Q: The target is a CoA-binding domain-containing protein from Ignavibacteriota.

Its sequence: MKTENFFEHKNVAVLGVSSKKKKFGNYIYEKLLDSGYNAFAVNPNADVNNEINFYKSIEELNNISSVVFVTKPNVTNQILTSKLPENIKYIWIQQGAGDDETKSILSSLNIDFVYDKCVMMYLEPVKGIHKFHRTISKIFGSYKN

The starting antibody Fv: VH: EVQLQESGAELMKPGASVKISCKATGYDIRSVIIEWIKQRPGHSLEWIGEIVPVIEKAYYNEKVKGKVTFTADASSNTAYMQLSSLTSEDSAVYYCAREIFDIDYWGQGTTLTVSS VL: DIELTQSPATLSVTPGDSVSLSCRASQSVDTDLHWYQQKSHESPRLLIKYASESVSGIPSRFSGSGSGTDFTLSINSVETEDFGVYFCQQDYNWVYTFGGGTKLDIK

Backbone model:
């Protein structure tokens, strides 16, 4: 699938967000939020005492059709070969998160995907309406203060 | 081929500053984290910190805060470490290393010698 | 900071011997512990990741075990190319730390 088509979907699950030291998945998660997306961090082993609201699995996200994998290739493959929820339609494999087995698995799935590209290099800047809204907020905030 | 190539050895005087480069080949540095590690002769490895080039953010070991600055240039695919106010305690080999999920590849090291 | 204590500091062996190197963490690091080899005048090389996961291109005679605070690197039938220093490293928290190293010497 084309990279721009993936970003048409505002609700995105992110696999590979750490509840401890920030890893690359954390920076992807934060960038999605900053870019106006509703990003949902998924980590079955996450510490419950964390600023991030972690979900244990993508199955907890019933209305999410888009998933970004920022996991080691063997973990990526394990999740892809398990029972993916039928609501999952769009997959992004972060650069380095897949291998040759991943490509084979993806070709056997009826799912649109982007393979081995860095999400952060393809994210759009804040969209025009969001950009306009932020500009308006700055003007009014500065003037009132 | 995946590579990290560091700049050459440096001989410096106390009080000077030095900038060590770390050029990535075979991948885009915006897709990884670059770790910086110090090794004094006869000592173990010491983590200095990291840079996340895609967001241009650096995180430092508190022990070296104020001594070290990390930068990156995506157009040249190169990360940099600058050390300031050099002392003999800064004499060491300095490694850059890449992290995708774990540290999986190391530069060849840059030897810094600070002599009075 | 999480302190990693490696033992023994030096291990003298004959090629063909099997050896075990220890790394103990001052607090649990779960399985976020990695093993590196550093030969003289070389940069470190990743041997084992996440306590026990194999690394592509590393001989199968290297294996790792453990979780929490106690970790072991095993080398079955040491070869002459294996002599050098071995470090453990944790990335469990913000400050990465390395062990003091175990030097593997020829007897």
């Amino acid at each position: 699938m084309k990279t721009e088509n993936f970003f048409e979907h505002k609700n995105v699950a992110v696999l590979g967000v750490s509840s401890k030291k920030k890893k690359f998945g954390n920076y992807i998660y934060e960038k999605l939020l900053d870019s106006g997306y509703n990003a949902f961090a998924v980590n079955p082993n996450a510490d419950v005492n964390n600023e991030i609201n972690f979900y244990k699995s993508i199955e907890e996200l019933n209305n999410i059709s888009s998933v970004v994998f920022v996991t080691k290739p063997n973990v990526t493959n394990q999740i892809l070969t398990s029972k993916l929820p039928e609501n999952i339609k769009y997959i992004w494999i972060q650069q380095g998160a897949g291998d040759d087995e991943t490509k084979s698995i993806l070709s056997s799935l009826n799912i649109d995907f982007v393979y081995d590209k860095c999400v952060m290099m393809y994210l759009e800047p804040v969209k025009g309406i969001h950009k306009f809204h932020r500009t308006i907020s700055k003007i009014f905030g500065s003037y009132k203060n | 081929e995946v590579q990290l190539q560091e700049s050459g050895a440096e001989l410096m005087k106390p009080g000077a500053s030095v900038k060590i480069s770390c050029k990535a080949t075979g991948y885009d540095i915006r897709s990884v984290i670059i770790e910086w590690i110090k090794q004094r002769p006869g000592h173990s490895l010491e983590w200095i910190g990291e840079i996340v080039p895609v967001i241009e953010k650096a995180y430092y070991n508190e022990k070296v805060k104020g001594k070290v600055t990390f930068t990156a240039d995506a157009s040249s695919n190169t990360a940099y470490m600058q050390l300031s106010s050099l002392t003999s305690e800064d004499s060491a080999v300095y490694y850059c290393a890449r992290e995708i999920f774990d540290i999986d590849y190391w530069g060849q090291g840059t030897t810094l010698t600070v002599s009075s | 900071d999480i302190e990693l204590t490696q033992s023994p500091a030096t291990l003298s062996v004959t090629p063909g011997d099997s050896v075990s190197l220890s790394c103990r963490a001052s607090q649990s690091v779960d399985t976020d512990l990695h093993w590196y080899q550093q030969k003289s005048h070389e940069s470190p090389r990743l041997l084992i990741k996440y306590a026990s996961e194999s690394v592509s291109g590393i001989p199968s005679r290297f294996s790792g075990s453990g979780s929490g605070t106690d970790f072991t690197l095993s080398i079955n039938s040491v070869e002459t190319e294996d002599f050098g220093v071995y470090f453990c490293q944790q990335d469990y928290n913000w400050v990465y730390t390395f062990g003091g190293g175990t030097k593997l010497d020829i007897k």

A: All structures and binding effects here are computed predictions, not measurements.

Q: The first step is LC N93S, numbering sequentially along the binder's light (LC) and heavy (HC) chains. LC Asn93, in CDR-L3, only grazes the target's Lys21. What is the predicted consequence for binding?

A: Decline. Serine grazes the same lysine, so the contacts don't explain the loss.

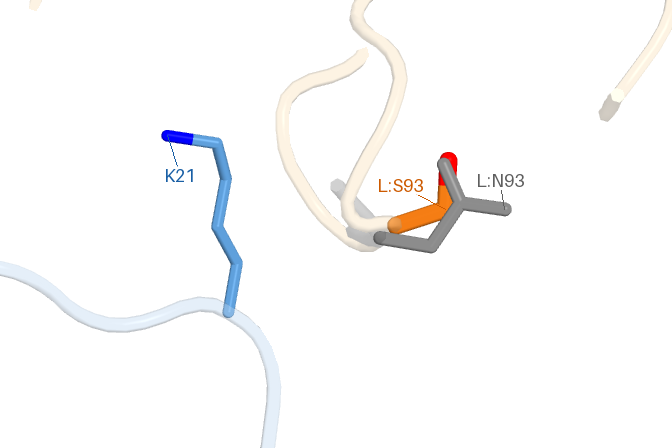
LC N93S is shown near target Lys21, with the old side chain gray, the new one orange and target residues blue. The close-ups each come from a single predicted structure, whose polar contacts are dashed; the text follows the consensus of the predictions, so the two can differ.

Q: LC Glu53, in CDR-L2, forms a salt bridge with target Lys72. Does LC E53R make the binder less effective in the predictions?

A: Yes, less effective. Arginine instead rests against target Asn74 and hydrogen-bonds to it, which probably cannot repay losing the bridge and bringing a positive charge near a lysine.

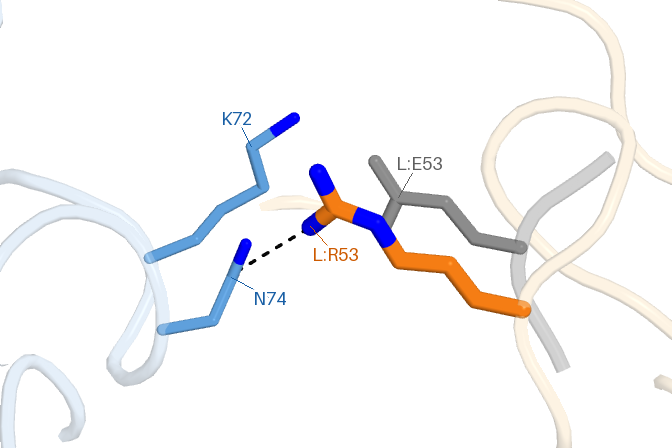
LC E53R is shown with target Lys72 and Asn74.

Q: HC Val52, in CDR-H2, lies against target Tyr27. Is HC V52S a predicted upgrade?

A: No, a large downgrade. The variant cannot be placed reliably on the target. Small, polar serine may lack the hydrophobic surface that suits the tyrosine ring.

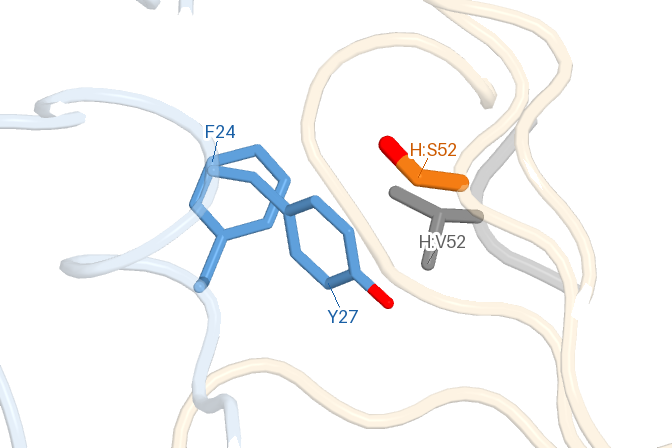
HC V52S is shown with target Phe24 and Tyr27.

Q: Next is HC F101L/LC W94N. HC Phe101, in CDR-H3, covers target loop residues Val70, Thr71, Lys72, Gly96 and Ala97, while LC Trp94, in CDR-L3, leans on target Lys21 and Lys22. Is modelled binding up, down or flat?

A: Up, and both mutations carry forward. Leucine reaches only Val70 and Gly96. Asparagine keeps the Lys21 contact and hydrogen-bonds to the Lys22 backbone. Target Lys23 loses its salt bridges to HC Glu99 and LC Asp91 and its hydrogen bond to LC Tyr96. The new backbone bond may offset these losses, but this step cannot separate the two mutations.

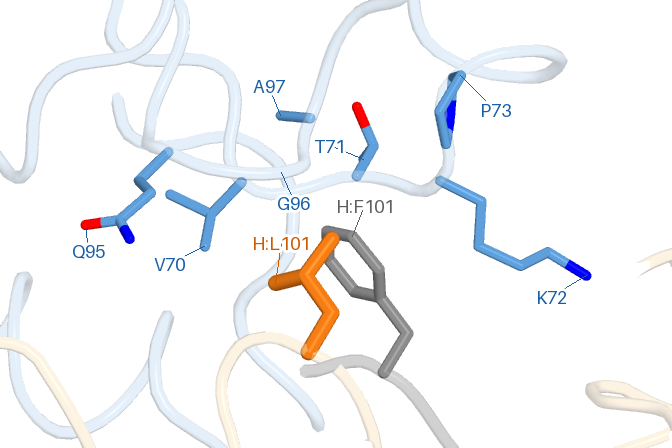
HC F101L is shown with target Val70, Thr71, Lys72, Gly96 and Ala97.

Q: HC R30L/E50Y changes HC Arg30, in CDR-H1 against target Met121, and HC Glu50, in CDR-H2 and now hydrogen-bonded to target Tyr27. Is it expected to bind more strongly or weakly than the best design so far?

A: Neither, about on par, so it isn't kept. Leucine still meets Met121, tyrosine both touches and hydrogen-bonds to Tyr27, and LC Asp91 gains a salt bridge to target Lys21. The replacements may do much the same jobs, or their effects may cancel.

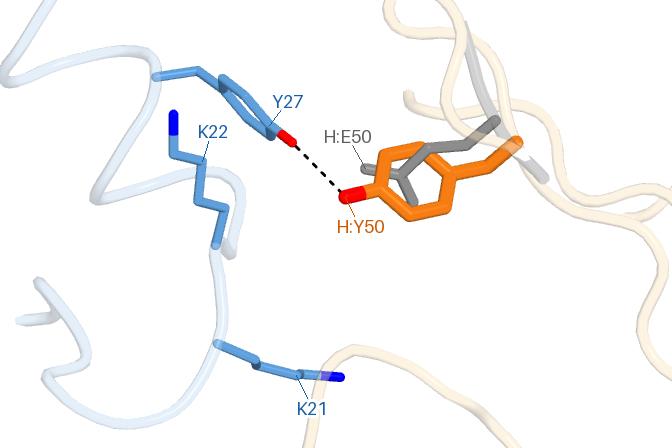
HC E50Y is shown with target Lys21, Lys22 and Tyr27.

Q: HC Ser31, in CDR-H1, sits against target Cys118. What word describes the computed effect of HC S31I on binding?

A: Decline, and a steep one. No dependable bound arrangement emerges. Perhaps branched isoleucine is too bulky for a spot that suits a small polar residue.

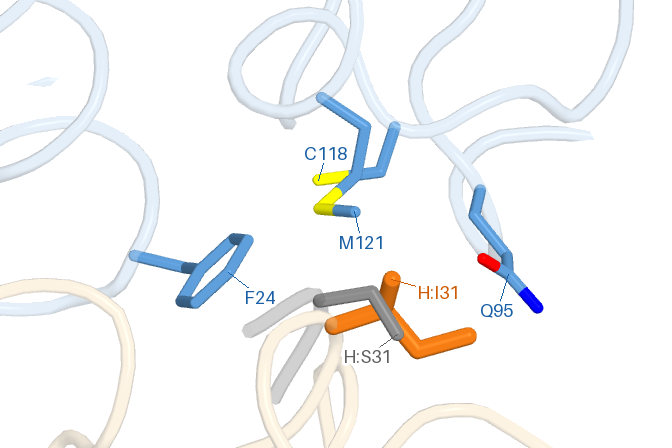
HC S31I is shown with target Phe24, Gln95, Cys118 and Met121.

Q: LC Thr31, in CDR-L1, just brushes target Lys72. Is LC T31N predicted to make the binder less effective?

A: No, about equally effective, and threonine stays. Asparagine brushes Lys72 just as lightly, suggesting that neither polar side chain contributes much.

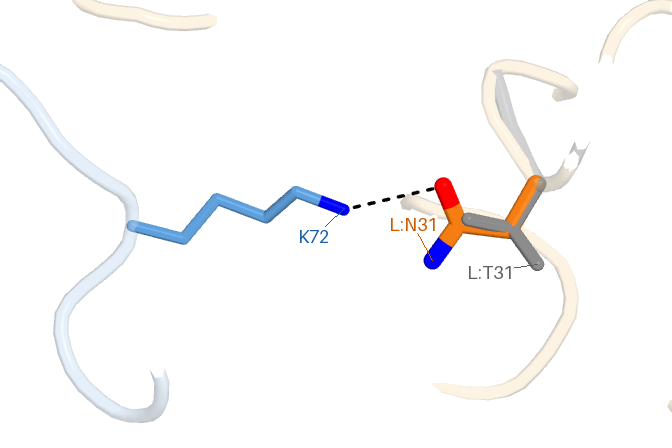
LC T31N is shown near target Lys72, with the old binder overlaid on the new pose.

Q: HC Leu101 touches target Val70 and Gly96. Is the reversal HC L101F an upgrade in the predictions?

A: Yes, an upgrade, and it is kept. The ring regains target Thr71, Lys72 and Ala97, and that broader coverage probably outweighs HC Glu50 losing its hydrogen bond to target Tyr27. The best design so far now differs from the start only by LC W94N, which isolates that mutation as beneficial.

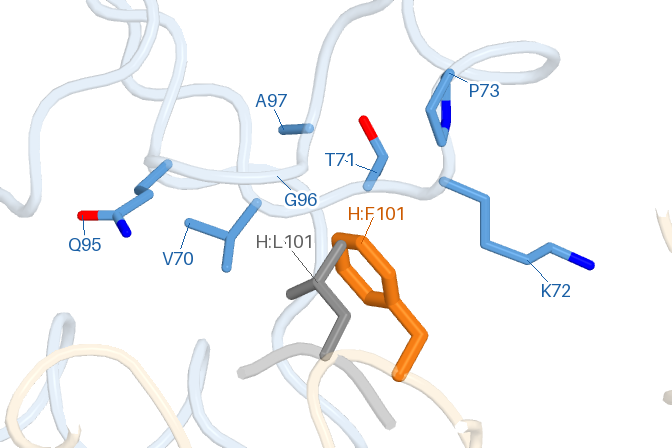
HC L101F is shown with target Val70, Thr71, Lys72, Gly96 and Ala97.

Q: In HC V32S/V54I, HC Val32 of CDR-H1 starts out skimming target Phe24, and HC Val54 of CDR-H2 nestles against the target's helical Phe24 and Met120. Does predicted binding go up, down or stay flat?

A: Down. Serine still skims Phe24, while isoleucine keeps Met120 but loses Phe24. That missing hydrophobic contact is a plausible cause, though either mutation could be responsible.

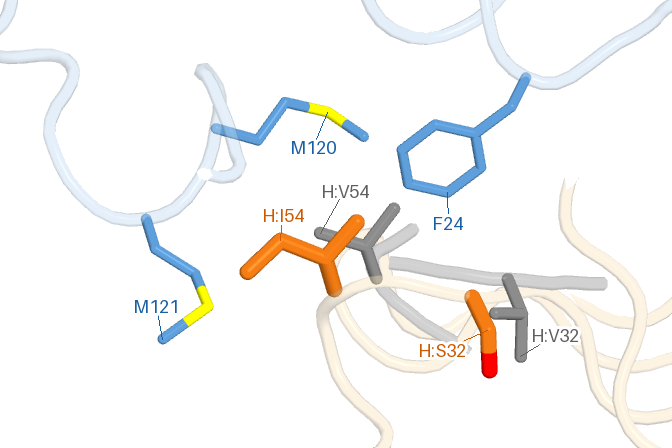
HC V32S/V54I is shown with target Phe24, Met120 and Met121.

Q: LC Asp30, in CDR-L1, makes a salt bridge to target Lys20. Is LC D30E modelled as a stronger or weaker binder than the best design so far?

A: Weaker. Glutamate keeps the bridge, so the contacts offer no explanation. Its longer, more flexible side chain might cost more to hold in place.

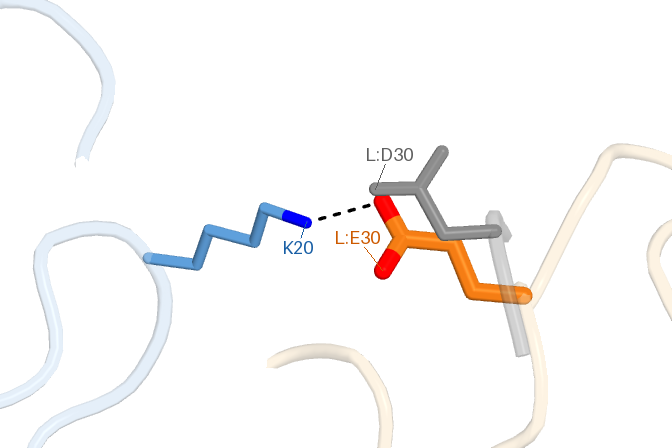
LC D30E is shown with target Lys20.

Q: Now take HC F101W/LC D91T. HC Phe101 spans the target loops around Val70 and Gly96, and LC Asp91, in CDR-L3, again has its salt bridge to target Lys23. What is the expected effect on binding?

A: Decline. Tryptophan covers the same residues and adds a hydrogen bond to the Gly96 backbone, but threonine hardly reaches target Lys21 and Lys23. Losing the charge pair may be the cost, although tryptophan's own effect isn't isolated.

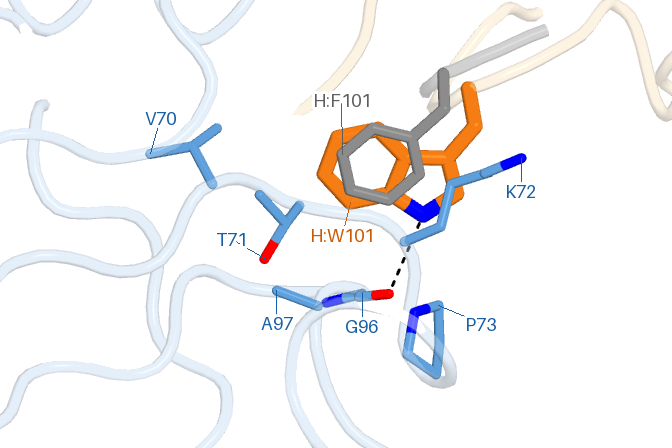
HC F101W is shown with target Val70, Thr71, Lys72, Gly96 and Ala97.

Q: HC V52E returns to the valine lying against target Tyr27. Does it leave the binder less effective, as modelled?

A: Yes, far less effective, with no trustworthy placement on the target. Burying a charge beside the ring is probably costly, and, as with serine, a nonpolar side chain is lost.

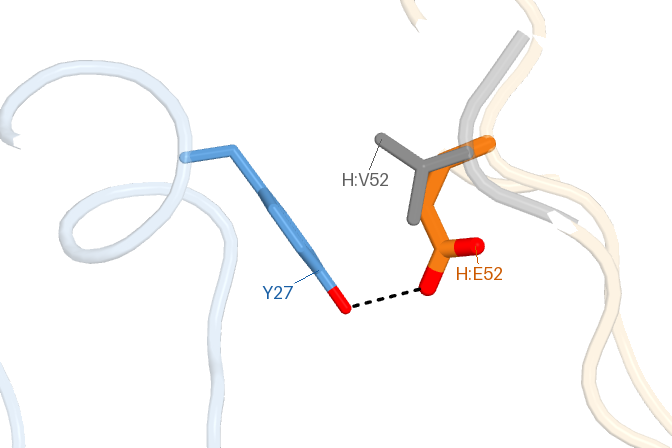
HC V52E is shown with target Tyr27.

Q: HC V52M puts methionine at that same contact with target Tyr27. Is that a predicted upgrade?

A: No, a downgrade, though milder than with serine or glutamate. Methionine keeps Tyr27 and also reaches target Phe24. Together, these variants suggest that the site wants a nonpolar residue, and that compact valine fits better than a long, flexible one.

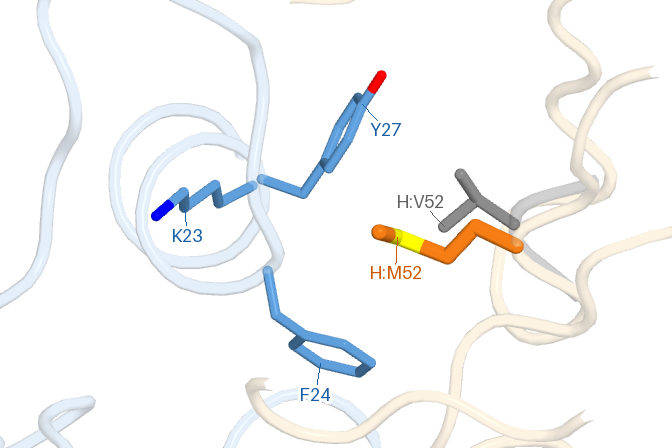
HC V52M is shown with target Lys23, Phe24 and Tyr27.

Q: HC Y59F/LC D32S alters HC Tyr59, in CDR-H2 against target Tyr27, and LC Asp32, in CDR-L1 with no consistent target contact. Up, down or flat for computed binding?

A: Down, sharply. The complex is too uncertain to read contacts from. The tyrosine hydroxyl may matter, or the aspartate's charge may help attract this lysine-rich site; the pair leaves that open.

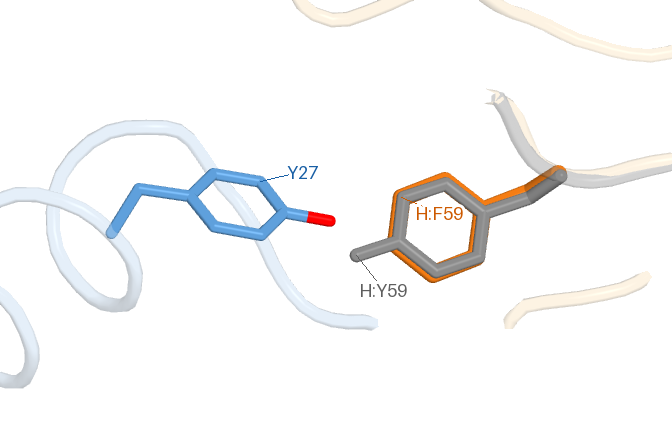
HC Y59F is shown near target Tyr27, with the variant overlaid on the earlier design's pose.

Q: Consider HC I100W/LC Y50E. HC Ile100, in CDR-H3, lightly touches target Phe24 and Gln95, and LC Tyr50, in CDR-L2, rests on target Lys72. Is predicted binding stronger or weaker than for the best design so far?

A: Much weaker. Tryptophan contacts target Phe24, Val70, Gln94, Gln95 and Gly96 and hydrogen-bonds to the Gln95 backbone, while glutamate scarcely meets Lys72 despite its opposite charge. Crowding by tryptophan, loss of the tyrosine's flat face, or both may outweigh the added contacts.

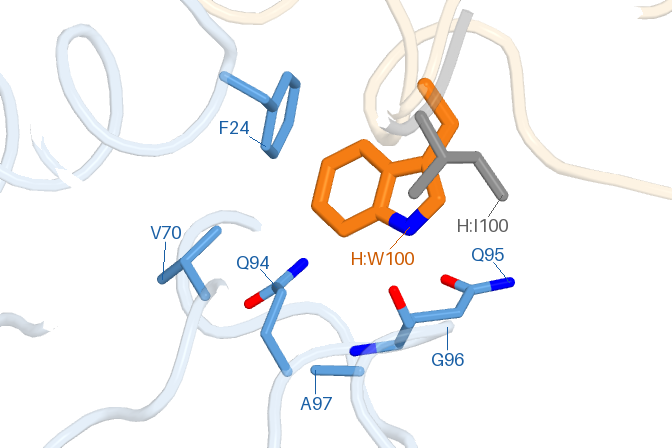
HC I100W is shown with target Phe24, Val70, Gln94, Gln95 and Gly96.

Q: HC D28N/LC N93L changes HC Asp28, in CDR-H1 against target Met121, and LC Asn93, which grazes target Lys21. What is the predicted binding consequence?

A: Decline. Both replacements keep those contacts, but LC Asp30 loses its salt bridge to target Lys20. That indirect loss may explain the result, though it can't be assigned to either mutation.

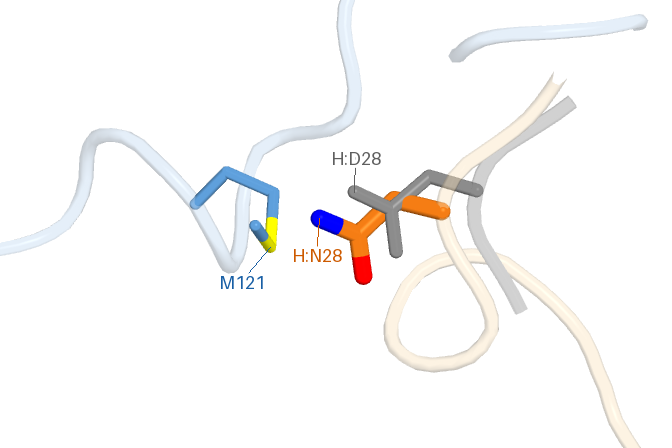
HC D28N is shown with target Met121.

Q: Which design is best overall?

A: The starting Fv with LC W94N alone. It is predicted to bind better than the start, with moderate confidence in the modelled interface.

Its sequence: VH: EVQLQESGAELMKPGASVKISCKATGYDIRSVIIEWIKQRPGHSLEWIGEIVPVIEKAYYNEKVKGKVTFTADASSNTAYMQLSSLTSEDSAVYYCAREIFDIDYWGQGTTLTVSS VL: DIELTQSPATLSVTPGDSVSLSCRASQSVDTDLHWYQQKSHESPRLLIKYASESVSGIPSRFSGSGSGTDFTLSINSVETEDFGVYFCQQDYNNVYTFGGGTKLDIK

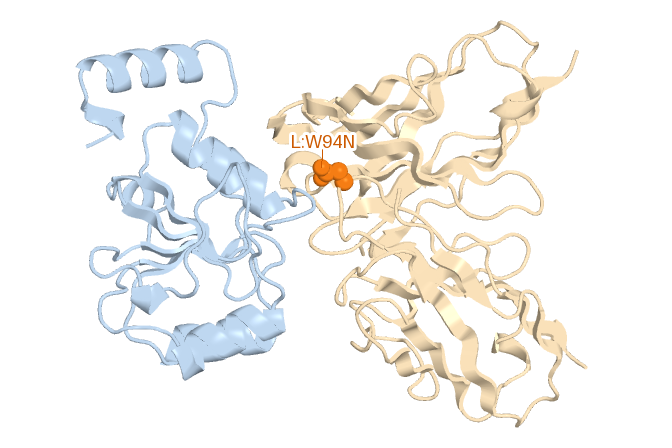
The final complex is shown with the target pale blue, the binder pale orange and the LC W94N side chain as orange spheres.

Q: What does this target want from a binder?

A: The predictions favor acidic partners for the target's loop lysines: LC Asp30 for Lys20, HC Glu50 for Lys21, HC Glu99 and LC Asp91 for Lys23, and LC Glu53 for Lys72. LC Tyr50, LC Tyr92 and LC Tyr96 add aromatic faces against lysines. At LC 94, beside target Lys21, asparagine is preferred to tryptophan, though the reason is uncertain because its backbone hydrogen bond is absent from the final model.

They also favor compact hydrophobic residues, notably HC Val52, on the target's helical patch of Phe24, Tyr27 and Met120, where HC Ile33, HC Val54, HC Ile55 and HC Tyr59 also sit. Phenylalanine suits HC 101, across the target's Val70 and Gly96 loops, and small serine suits HC 31, by target Gln95 and Cys118.

They disfavor polar or long side chains at HC 52, bulk at HC 31, a positive charge at LC 53 and a longer acid at LC 30. Extra contacts alone do not promise better predicted binding.